The target is a GIY-YIG domain-containing protein, and the sequence used here may be a single domain of it. The site of interest is made mostly of loops, with a few residues contributed by helices and strands.

Target sequence: MAKLDMEGPFPLNDAEIDRQVTRKSPGNYGLGYTKDNGTFIVEYVGRSDDDVNNRLHDWTGKKYKKFKYSYAANAKEAYEKECRNYHDFGGSDDLDNDIHPARPSGTSLKCPVCNH

The binder is an antibody Fv, made of a heavy variable domain (VH) and a light variable domain (VL).

Starting design: VH: QVQLQQSGPRLVRPSQTLSLTCAISGDSISDEKYAWSWIRQSPSRGLEWLGRTVYVYYWIDDYAVSVKSRITVNPDTSRNQFTLQLNSVTPEDTALYYCARTKREGNRYRLYLDYWGQGTLVTVSS VL: QSALTQPASVSGSPGQSITISCTGTSSNIRRRNYVSWYQQHPDKAPKVLLYEFSKRHSGVSSRFSGSKSGNTASLTISGLQAEDQADYHCSSKGKSGPWVFGGGTKLTVL

Predicted complex (target, then binder):
């Protein structure tokens, strides 16, 4: 069973994002919902290279009900975690994600799981 | 309002390269909110998505398996346009070719094509 | 051979309701909310009517509605009008690939 290693889940709305995600920092997130038994079902995975709080606000008002998040020390760590999360949860076959994670601007980083 | 205007030759000989251009007005090709696709339509195959390009700090391309060995989609930011190049054509590549736009939300697409070019009928024959 | 199956043609009279089916699999219809419907008049590009199987695109008449049951998505046109005579295409996300389209349905208004 794949795990995100993140904080949450929390309700996905502007107020809750600001209450929970208090640092301006690179980071990772998972979007989805909670089943009746409390299990968080991951529907989408993402990252921000500079401000995961700001990125999460782009998702309010969409289909996703809850979010998980974690901070990263830098864009490289956020990218590599996004890649691992993407592959661990089945990639574009199982997630709403249609595109493999893009490397950070100005880098030649490669996905640690595949040859992207 | 966004408009997609197609151009290119309508007759191509077998084994040559089919090359079409889609010029965009009312929007920027490098606007990260949108991806740009080529689709073709023929009586025998109906509508077929061929490929797309999207700008996310660099250009990311994705191609249909059926054509991926022969296709290139090239953005040109200075002219605000993108091209289709399909190599080694045969008469089975005769079709009405369209360019179209889709909206991107993060790493997912809205799964419909909201603006289309006018279409270019390309005939591949000797 | 389309991964999504549509009837080749349907017909109806003005004022009637008609339904066009789009049948696929669990992976591209039943478990997904990616079905879109396009209308295409002769010599024109397709125009999106519905997305996410039942949501109407801006400016689309409420006479157009969509539903899903099992592996089949359906487009229903109520109050049929002469200008509804066109080709209709369904589409969804394919497995390990991008978009797939149905073979198209020609609607004739008699």
């Amino acid at each position: 069973m794949a795990k995100l290693d993140m904080e949450g889940p929390f309700p996905l709305n502007d107020a809750e994002i600001d209450r929970q995600v208090t640092r301006k920092s690179p980071g990772n997130y998972g979007l989805g919902y909670t089943k009746d038994n409390g299990t968080f079902i991951v529907e989408y995975v993402g990252r921000s290279d500079d401000d995961v709080n700001n990125r999460l606000h782009d998702w309010t008002g969409k289909k996703y009900k809850k979010f998980k998040y974690s901070y990263a020390a830098n864009a490289k760590e956020a990218y590599e975690k996004e890649c691992r999360n993407y592959h661990d949860f089945g990639g574009s076959d199982d997630l709403d994600n249609d595109i493999h994670p893009a490397r950070p601007s100005g880098t030649s980083l490669k996905c640690p799981v595949c040859n992207h | 309002q966004v408009q997609l205007q197609q151009s290119g030759p309508r007759l191509v000989r077998p084994s040559q390269t089919l090359s079409l251009t889609c010029a965009i007005s009312g929007d920027s090709i490098s606007d990260e909110k949108y991806a740009w696709s080529w689709i073709r339509q023929s009586p025998s195959r109906g509508l077929e998505w061929l490929g797309r390009t999207v700008y996310v700090y660099y250009w990311i391309d994705d191609y249909a398996v059926s054509v991926k060995s022969r296709i290139t989609v090239n953005p040109d930011t200075s002219r605000n346009q993108f091209t289709l190049q399909l190599n080694s054509v045969t008469p089975e590549d005769t079709a009405l070719y369209y360019c179209a736009r889709t909206k991107r939300e993060g790493n997912r697409y809205r799964l419909y094509l909201d603006y289309w070019g006018q279409g270019t009928l390309v005939t591949v024959s000797s | 051979q389309s991964a999504l199956t549509q009837p080749a043609s349907v017909s109806g009279s003005p004022g009637q309701s008609i339904t066009i089916s789009c049948t696929g699999t669990s992976s591209n219809i039943r478990r997904r909310n990616y079905v879109s419907w396009y209308q295409q008049h002769p010599d024109k590009a397709p125009k999106v009517l519905l997305y996410e199987f039942s949501k109407r695109h801006s400016g689309v008449s409420s006479r157009f509605s969509g539903s899903k049951s099992g592996n089949t998505a359906s487009l229903t046109i109520s109050g049929l009008q002469a200008e509804d005579q066109a080709d209709y295409h369904c589409s969804s996300k394919g497995k390990s690939g991008p978009w797939v389209f149905g073979g198209g349905t020609k609607l004739t208004v008699l």

Residues are numbered sequentially along each chain, not by an antibody numbering scheme. All structures and outcomes here are computed predictions, and none has been tested by experiment. Each trial is made from, and compared with, the best design so far, called the current lead.

## Trial 1: VH position 54

Problem: VH Val54 lies in CDR-H2. Its contacts are unknown, because the starting design cannot be placed reliably on the target. Say we engineer V54Y into VH. Is the prediction a gain, a loss, or no real change in binding?

Solution: A loss. The variant has no reliable placement either, so contacts cannot explain why the larger, aromatic side chain fares worse. The starting design remains the current lead.

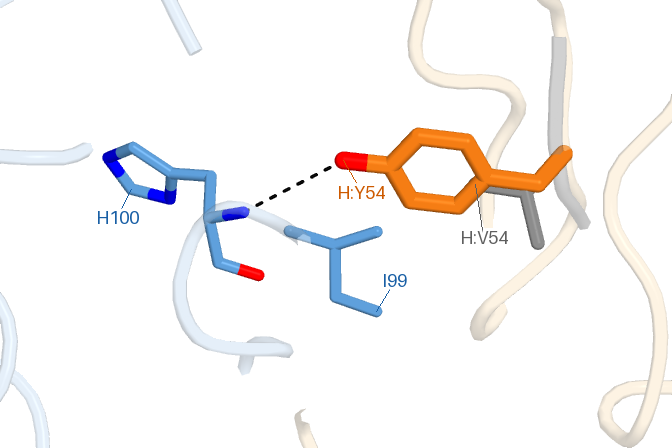
VH V54Y near target Ile99 and His100, with the old binder laid onto the new pose, the old side chain in gray, the new one in orange and target residues in blue. The close-ups each come from a single predicted structure, whose polar contacts are dashed; the text goes by what most predictions agree on, which may be fewer bonds.

## Trial 2: VH position 58

Problem: VH Tyr58, also in CDR-H2, has no partners that can be assigned. What's the likely effect of Y58E, which trades its ring for a negative charge?

Solution: Likely a loss in binding. How this variant sits on the target is uncertain, which leaves the cause open. The change is dropped.

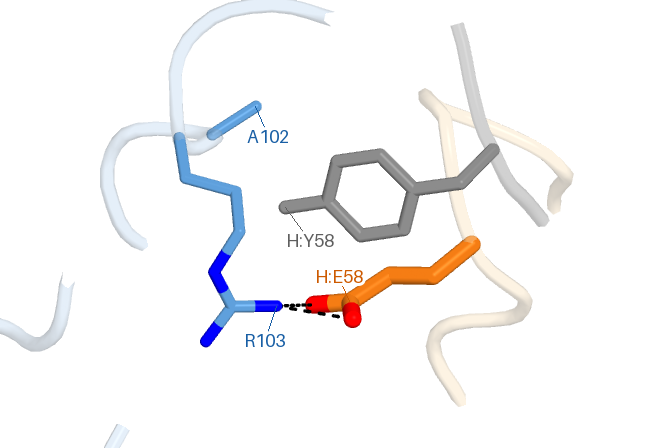
VH Y58E, shown with target Ala102 and Arg103.

## Trial 3: VH position 107

Problem: VH Asn107 sits in CDR-H3, its contacts likewise unresolved. Is the N107S variant predicted to be worse at binding than the current lead?

Solution: Yes, worse. Serine is polar but shorter than asparagine and lacks its amide. That may matter, though there is no dependable complex in which to check. Asn107 stays.

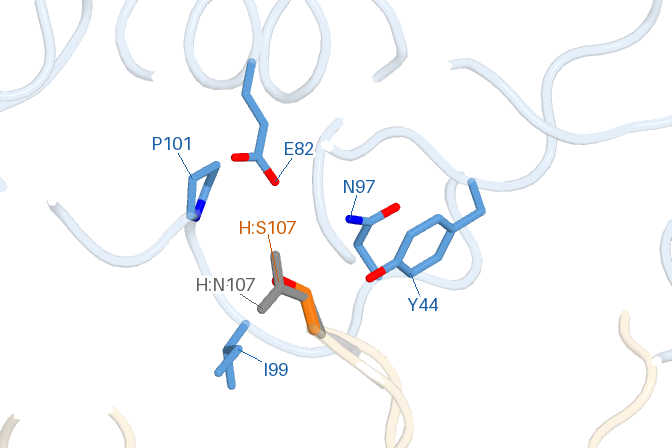
VH N107S, shown with target Tyr44, Glu82, Asn97, Ile99 and Pro101.

## Trial 4: VH position 108

Problem: VH Arg108 is the next residue of CDR-H3, again without defined contacts. Say we introduce R108M, keeping a long side chain but removing its charge. Should we expect a gain, a loss, or no real change in binding?

Solution: No real change is predicted. The variant does take up a defined position, with Met108 lying against target Tyr44, Trp59 and Asp96. This suggests that an uncharged chain can fit there, but with no clear advantage the change is not kept.

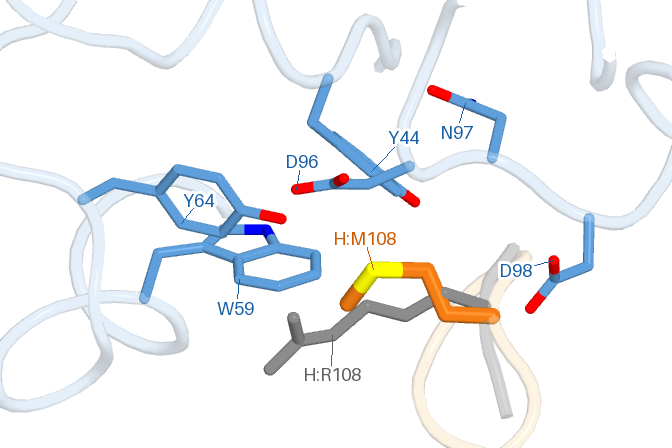
VH R108M among target residues including Tyr44, Trp59, Tyr64 and Asp96.

## Trial 5: VH position 58

Problem: The partners of VH Tyr58 in CDR-H2 are still unknown in the current lead. What's the likely effect of Y58V, which puts a small, branched hydrophobic residue there?

Solution: Likely a loss in binding. The modelled complex is too uncertain to supply a reason. In the starting design, neither valine nor glutamate matches tyrosine, which stays.

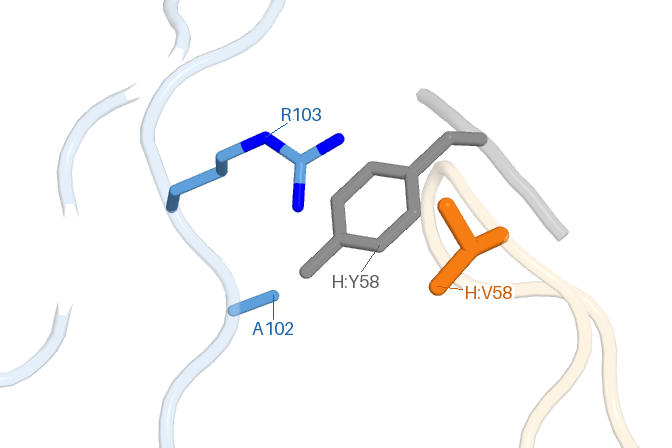
VH Y58V, shown with target Ala102 and Arg103.

## Trial 6: VL position 34

Problem: VL Tyr34 belongs to CDR-L1 and has no assignable contacts. Is the Y34F variant, which lacks only the hydroxyl, predicted to bind worse than the current lead?

Solution: No, it's predicted to bind better. The Fv now has a well-defined placement, with Phe34 resting against target Asp96. One possibility is that the hydroxyl crowds this loop or is costly to bury, though the uncertain starting complex prevents a direct comparison. This variant becomes the current lead.

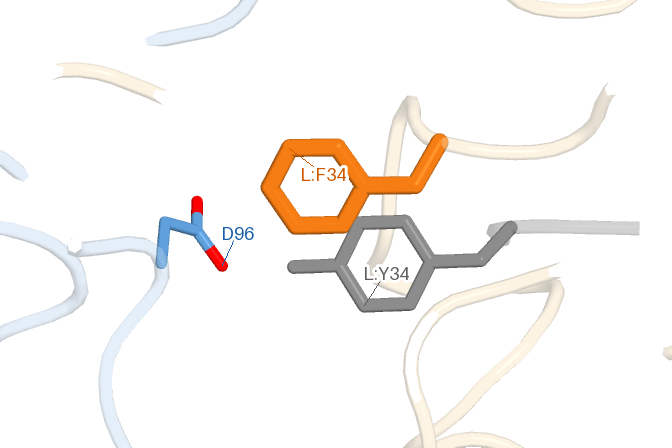
VL Y34F beside target Asp96.

## Trial 7: VH position 108

Problem: In the current lead, VH Arg108 of CDR-H3 lies against target Tyr44 and Trp59. Say we engineer in R108Y. Gain, loss, or no real change in predicted binding?

Solution: No real change. Tyr108 gives up the contacts with those aromatic residues and only grazes target Asp96. Together with the methionine result, this suggests that the position tolerates several large side chains and does not depend on charge. Arg108 is retained.

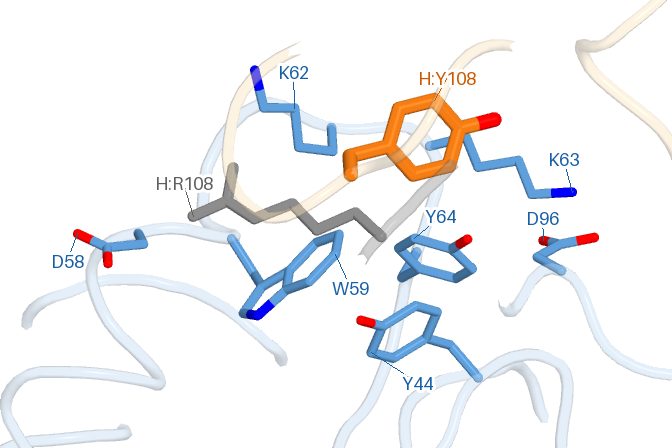
VH R108Y among target residues including Tyr44, Trp59, Tyr64 and Asp96.

## Trial 8: VH position 58 and VL position 95

Problem: VH Tyr58 in CDR-H2 contacts target Ala102 and Arg103, while VL Lys95 in CDR-L3 forms a salt bridge with target Asp94. What's the likely effect of VH Y58Q together with VL K95W?

Solution: Likely a large loss in binding. The binder no longer has a reliable position on the target. Tryptophan cannot form the salt bridge and adds bulk beside an acidic loop, while glutamine offers less packing surface than tyrosine. Either change or both could be responsible, and neither is kept.

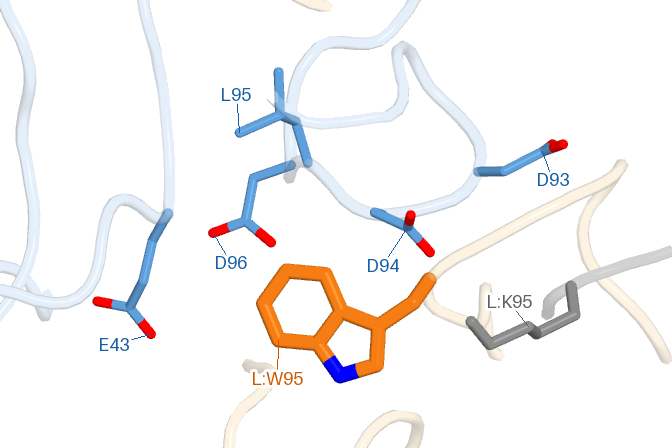
VL K95W, with the variant laid onto the earlier design's pose, near target Glu43, Asp93, Asp94, Leu95 and Asp96.

## Trial 9: VH position 104 and VL position 32

Problem: VH Arg104 in CDR-H3 makes a salt bridge to target Asp98. VL Arg32 in CDR-L1 pairs with target Asp96 in the same way and hydrogen-bonds to the backbone of target Leu95. Is a variant with VH R104N and VL R32I expected to bind worse than the current lead?

Solution: Yes, far worse, and its placement becomes uncertain. Both changes remove positive charge facing the target's aspartate-rich loop, a plausible cause, although their separate costs are unknown. Both arginines stay.

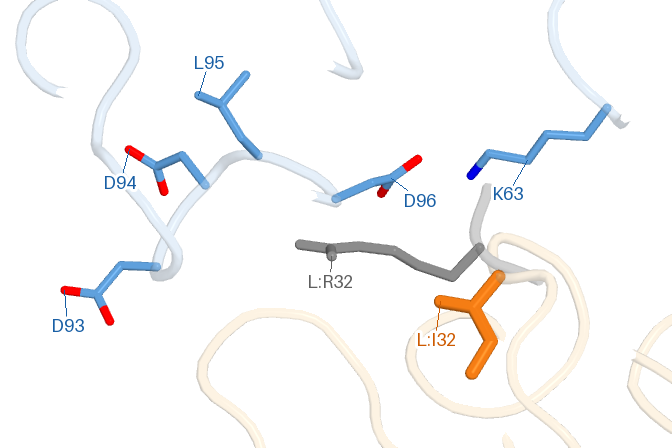
VL R32I, shown with target Lys63, Asp93, Asp94, Leu95 and Asp96.

## Trial 10: VH position 57 and VL position 33

Problem: VH Tyr57 in CDR-H2 rests on target Ser105, and VL Asn33 in CDR-L1 just brushes target Lys63. Say we engineer in VH Y57E and VL N33D. Is the prediction a gain, a loss, or no real change in binding?

Solution: A gain. Glu57 keeps the contact with Ser105, and Asp33 sits more fully against Lys63. Elsewhere, VH Arg104 now touches target Ile99, and VH Arg108 gains a hydrogen bond to target Tyr64. A negative charge near Lys63 may help, but the benefit cannot be assigned to either change alone. Both are carried forward.

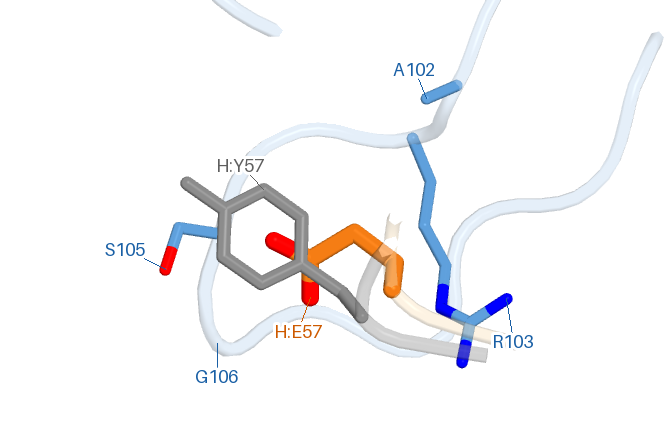
VH Y57E, shown with target Ala102, Arg103, Ser105 and Gly106.

## Trial 11: VH position 107

Problem: VH Asn107 in CDR-H3 now nestles against target Tyr44 and Ile99 and hydrogen-bonds to target Glu82. Its backbone also hydrogen-bonds to Tyr44 and to the backbone of target Asp98 and Ile99. What's the likely effect of N107D?

Solution: Likely a large loss in binding, with no dependable placement left. Aspartate has nearly the same shape, but its side chain lacks the amide's hydrogen bond donor and would bring negative charge next to Glu82. Since serine also fares worse, in the starting design, the site probably favors both the reach and the donor ability of asparagine. The current lead is unchanged.

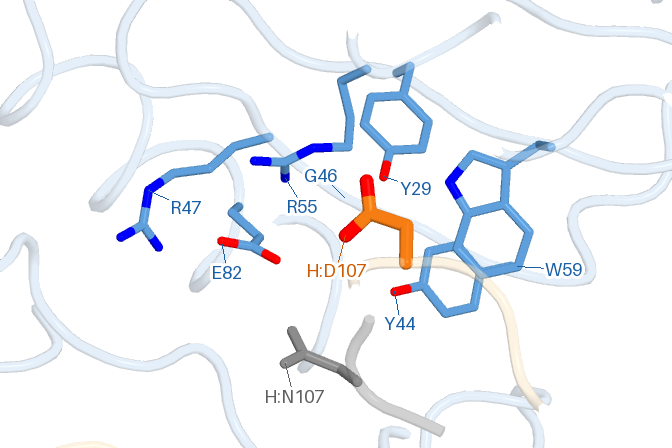
VH N107D, with the variant laid onto the earlier design's pose, among target residues including Tyr44, Trp59 and Glu82.

## Trial 12: VH position 109

Problem: VH Tyr109 in CDR-H3 lies against target Asp98 and Ile99, and its backbone hydrogen-bonds to Asp98. Is the Y109W variant predicted to be worse at binding than the current lead?

Solution: Yes, far worse. The complex can no longer be modelled with confidence. The larger indole ring may not fit where CDR-H3 runs so close to the target loop. The change is dropped.

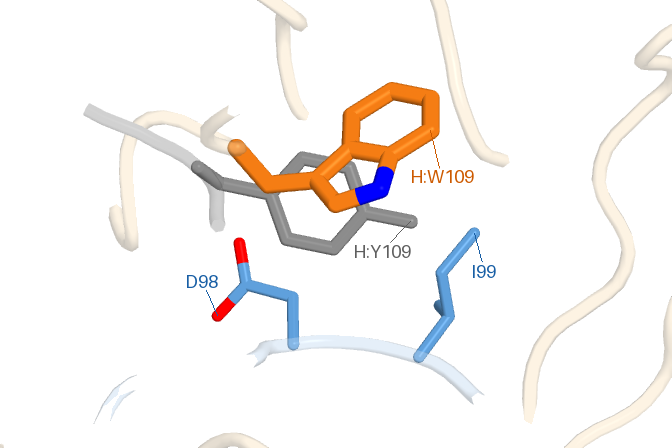
VH Y109W beside target Asp98 and Ile99.

## Trial 13: VH position 58

Problem: In the current lead, VH Tyr58 of CDR-H2 leans on target Arg103. Say we engineer Y58E into this design. Gain, loss, or no real change in predicted binding?

Solution: A gain. Glu58 forms a salt bridge with Arg103. Elsewhere, VL Arg31 comes into contact with target Tyr33, while VL Lys93 loses a hydrogen bond to the backbone of target Asp96.

The same change is unfavorable in trial 2. Perhaps the charge pair pays off only once the intervening changes have settled the binder on the site, so a change rejected in one background can deserve another try. Y58E joins the current lead.

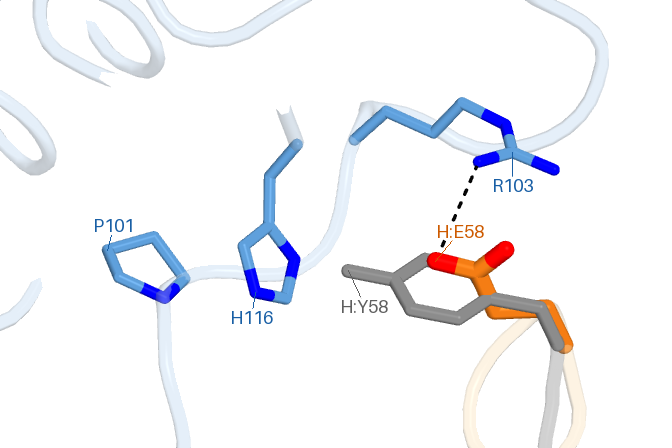
VH Y58E, shown with target Pro101, Arg103 and His116.

## Trial 14: VH position 109

Problem: VH Tyr109 in CDR-H3 still contacts target Asp98 and Ile99, with its backbone hydrogen-bonded to Asp98. What's the likely effect of Y109I?

Solution: Likely a large gain in binding. Ile109 keeps the same contacts, while VH Arg104 loses its packing against target Ile99, and VH Arg108 its packing against target Tyr64. The contacts alone therefore do not explain the gain. With tryptophan far worse than tyrosine and isoleucine far better, a compact hydrophobic side chain may simply fit best. The change is kept.

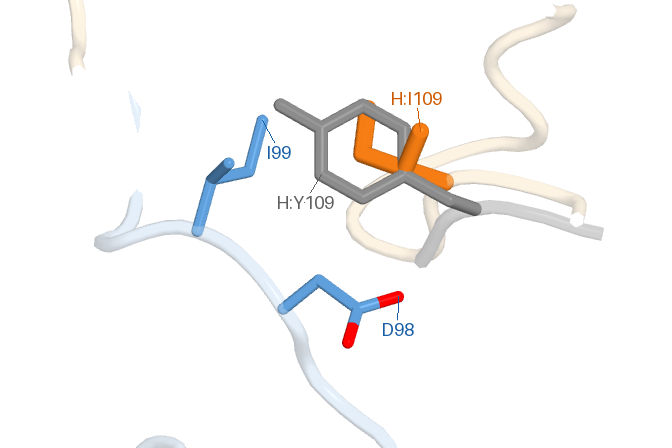
VH Y109I beside target Asp98 and Ile99.

## The resulting design

The best design overall carries VH Y57E, Y58E and Y109I with VL N33D and Y34F. It is predicted to bind far better than the starting design, and its interface is modelled with confidence.

Final design: VH: QVQLQQSGPRLVRPSQTLSLTCAISGDSISDEKYAWSWIRQSPSRGLEWLGRTVYVEEWIDDYAVSVKSRITVNPDTSRNQFTLQLNSVTPEDTALYYCARTKREGNRIRLYLDYWGQGTLVTVSS VL: QSALTQPASVSGSPGQSITISCTGTSSNIRRRDFVSWYQQHPDKAPKVLLYEFSKRHSGVSSRFSGSKSGNTASLTISGLQAEDQADYHCSSKGKSGPWVFGGGTKLTVL

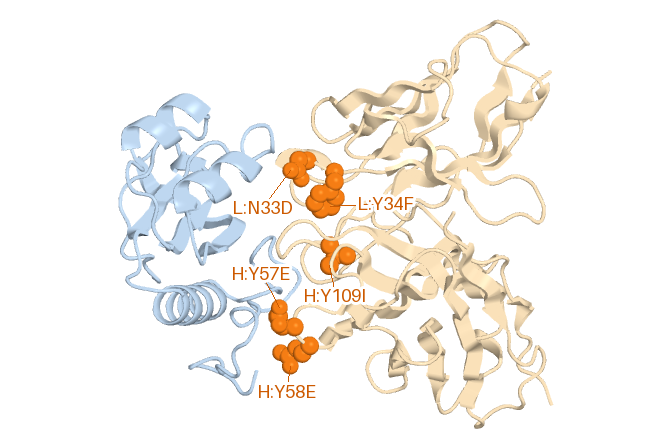
The whole final complex, with the target in pale blue, the binder in pale orange and the side chains that differ from the start as orange spheres.

## What this target wants from a binder

The predictions favor a CDR-H3 that lies closely along target Asp98 and Ile99, held by backbone hydrogen bonds. They prefer asparagine at VH 107, where it reaches target Glu82, and compact isoleucine at VH 109. VH 108, beside target Tyr44 and Trp59, is more forgiving, with methionine and tyrosine each comparable to arginine.

Around this core, the favored design largely matches the target's local charges. VL Arg32 and Lys93 pair with target Asp96 and Asp98, while VH Glu58 and Glu105 pair with target Arg103 and Lys62, respectively. Glu58 helps only in the later background. Phenylalanine is preferred to tyrosine at VL 34, and VL Asp33 and VH Glu57 are supported only as a pair.

The predictions argue against serine or aspartate at VH 107, tryptophan at VH 109 and, at least in the starting design, tyrosine at VH 54 or valine at VH 58. On the evidence of combined changes, they also favor keeping VH Arg104, VL Arg32 and VL Lys95, and so avoiding any loss of positive charge opposite the target's acidic loop.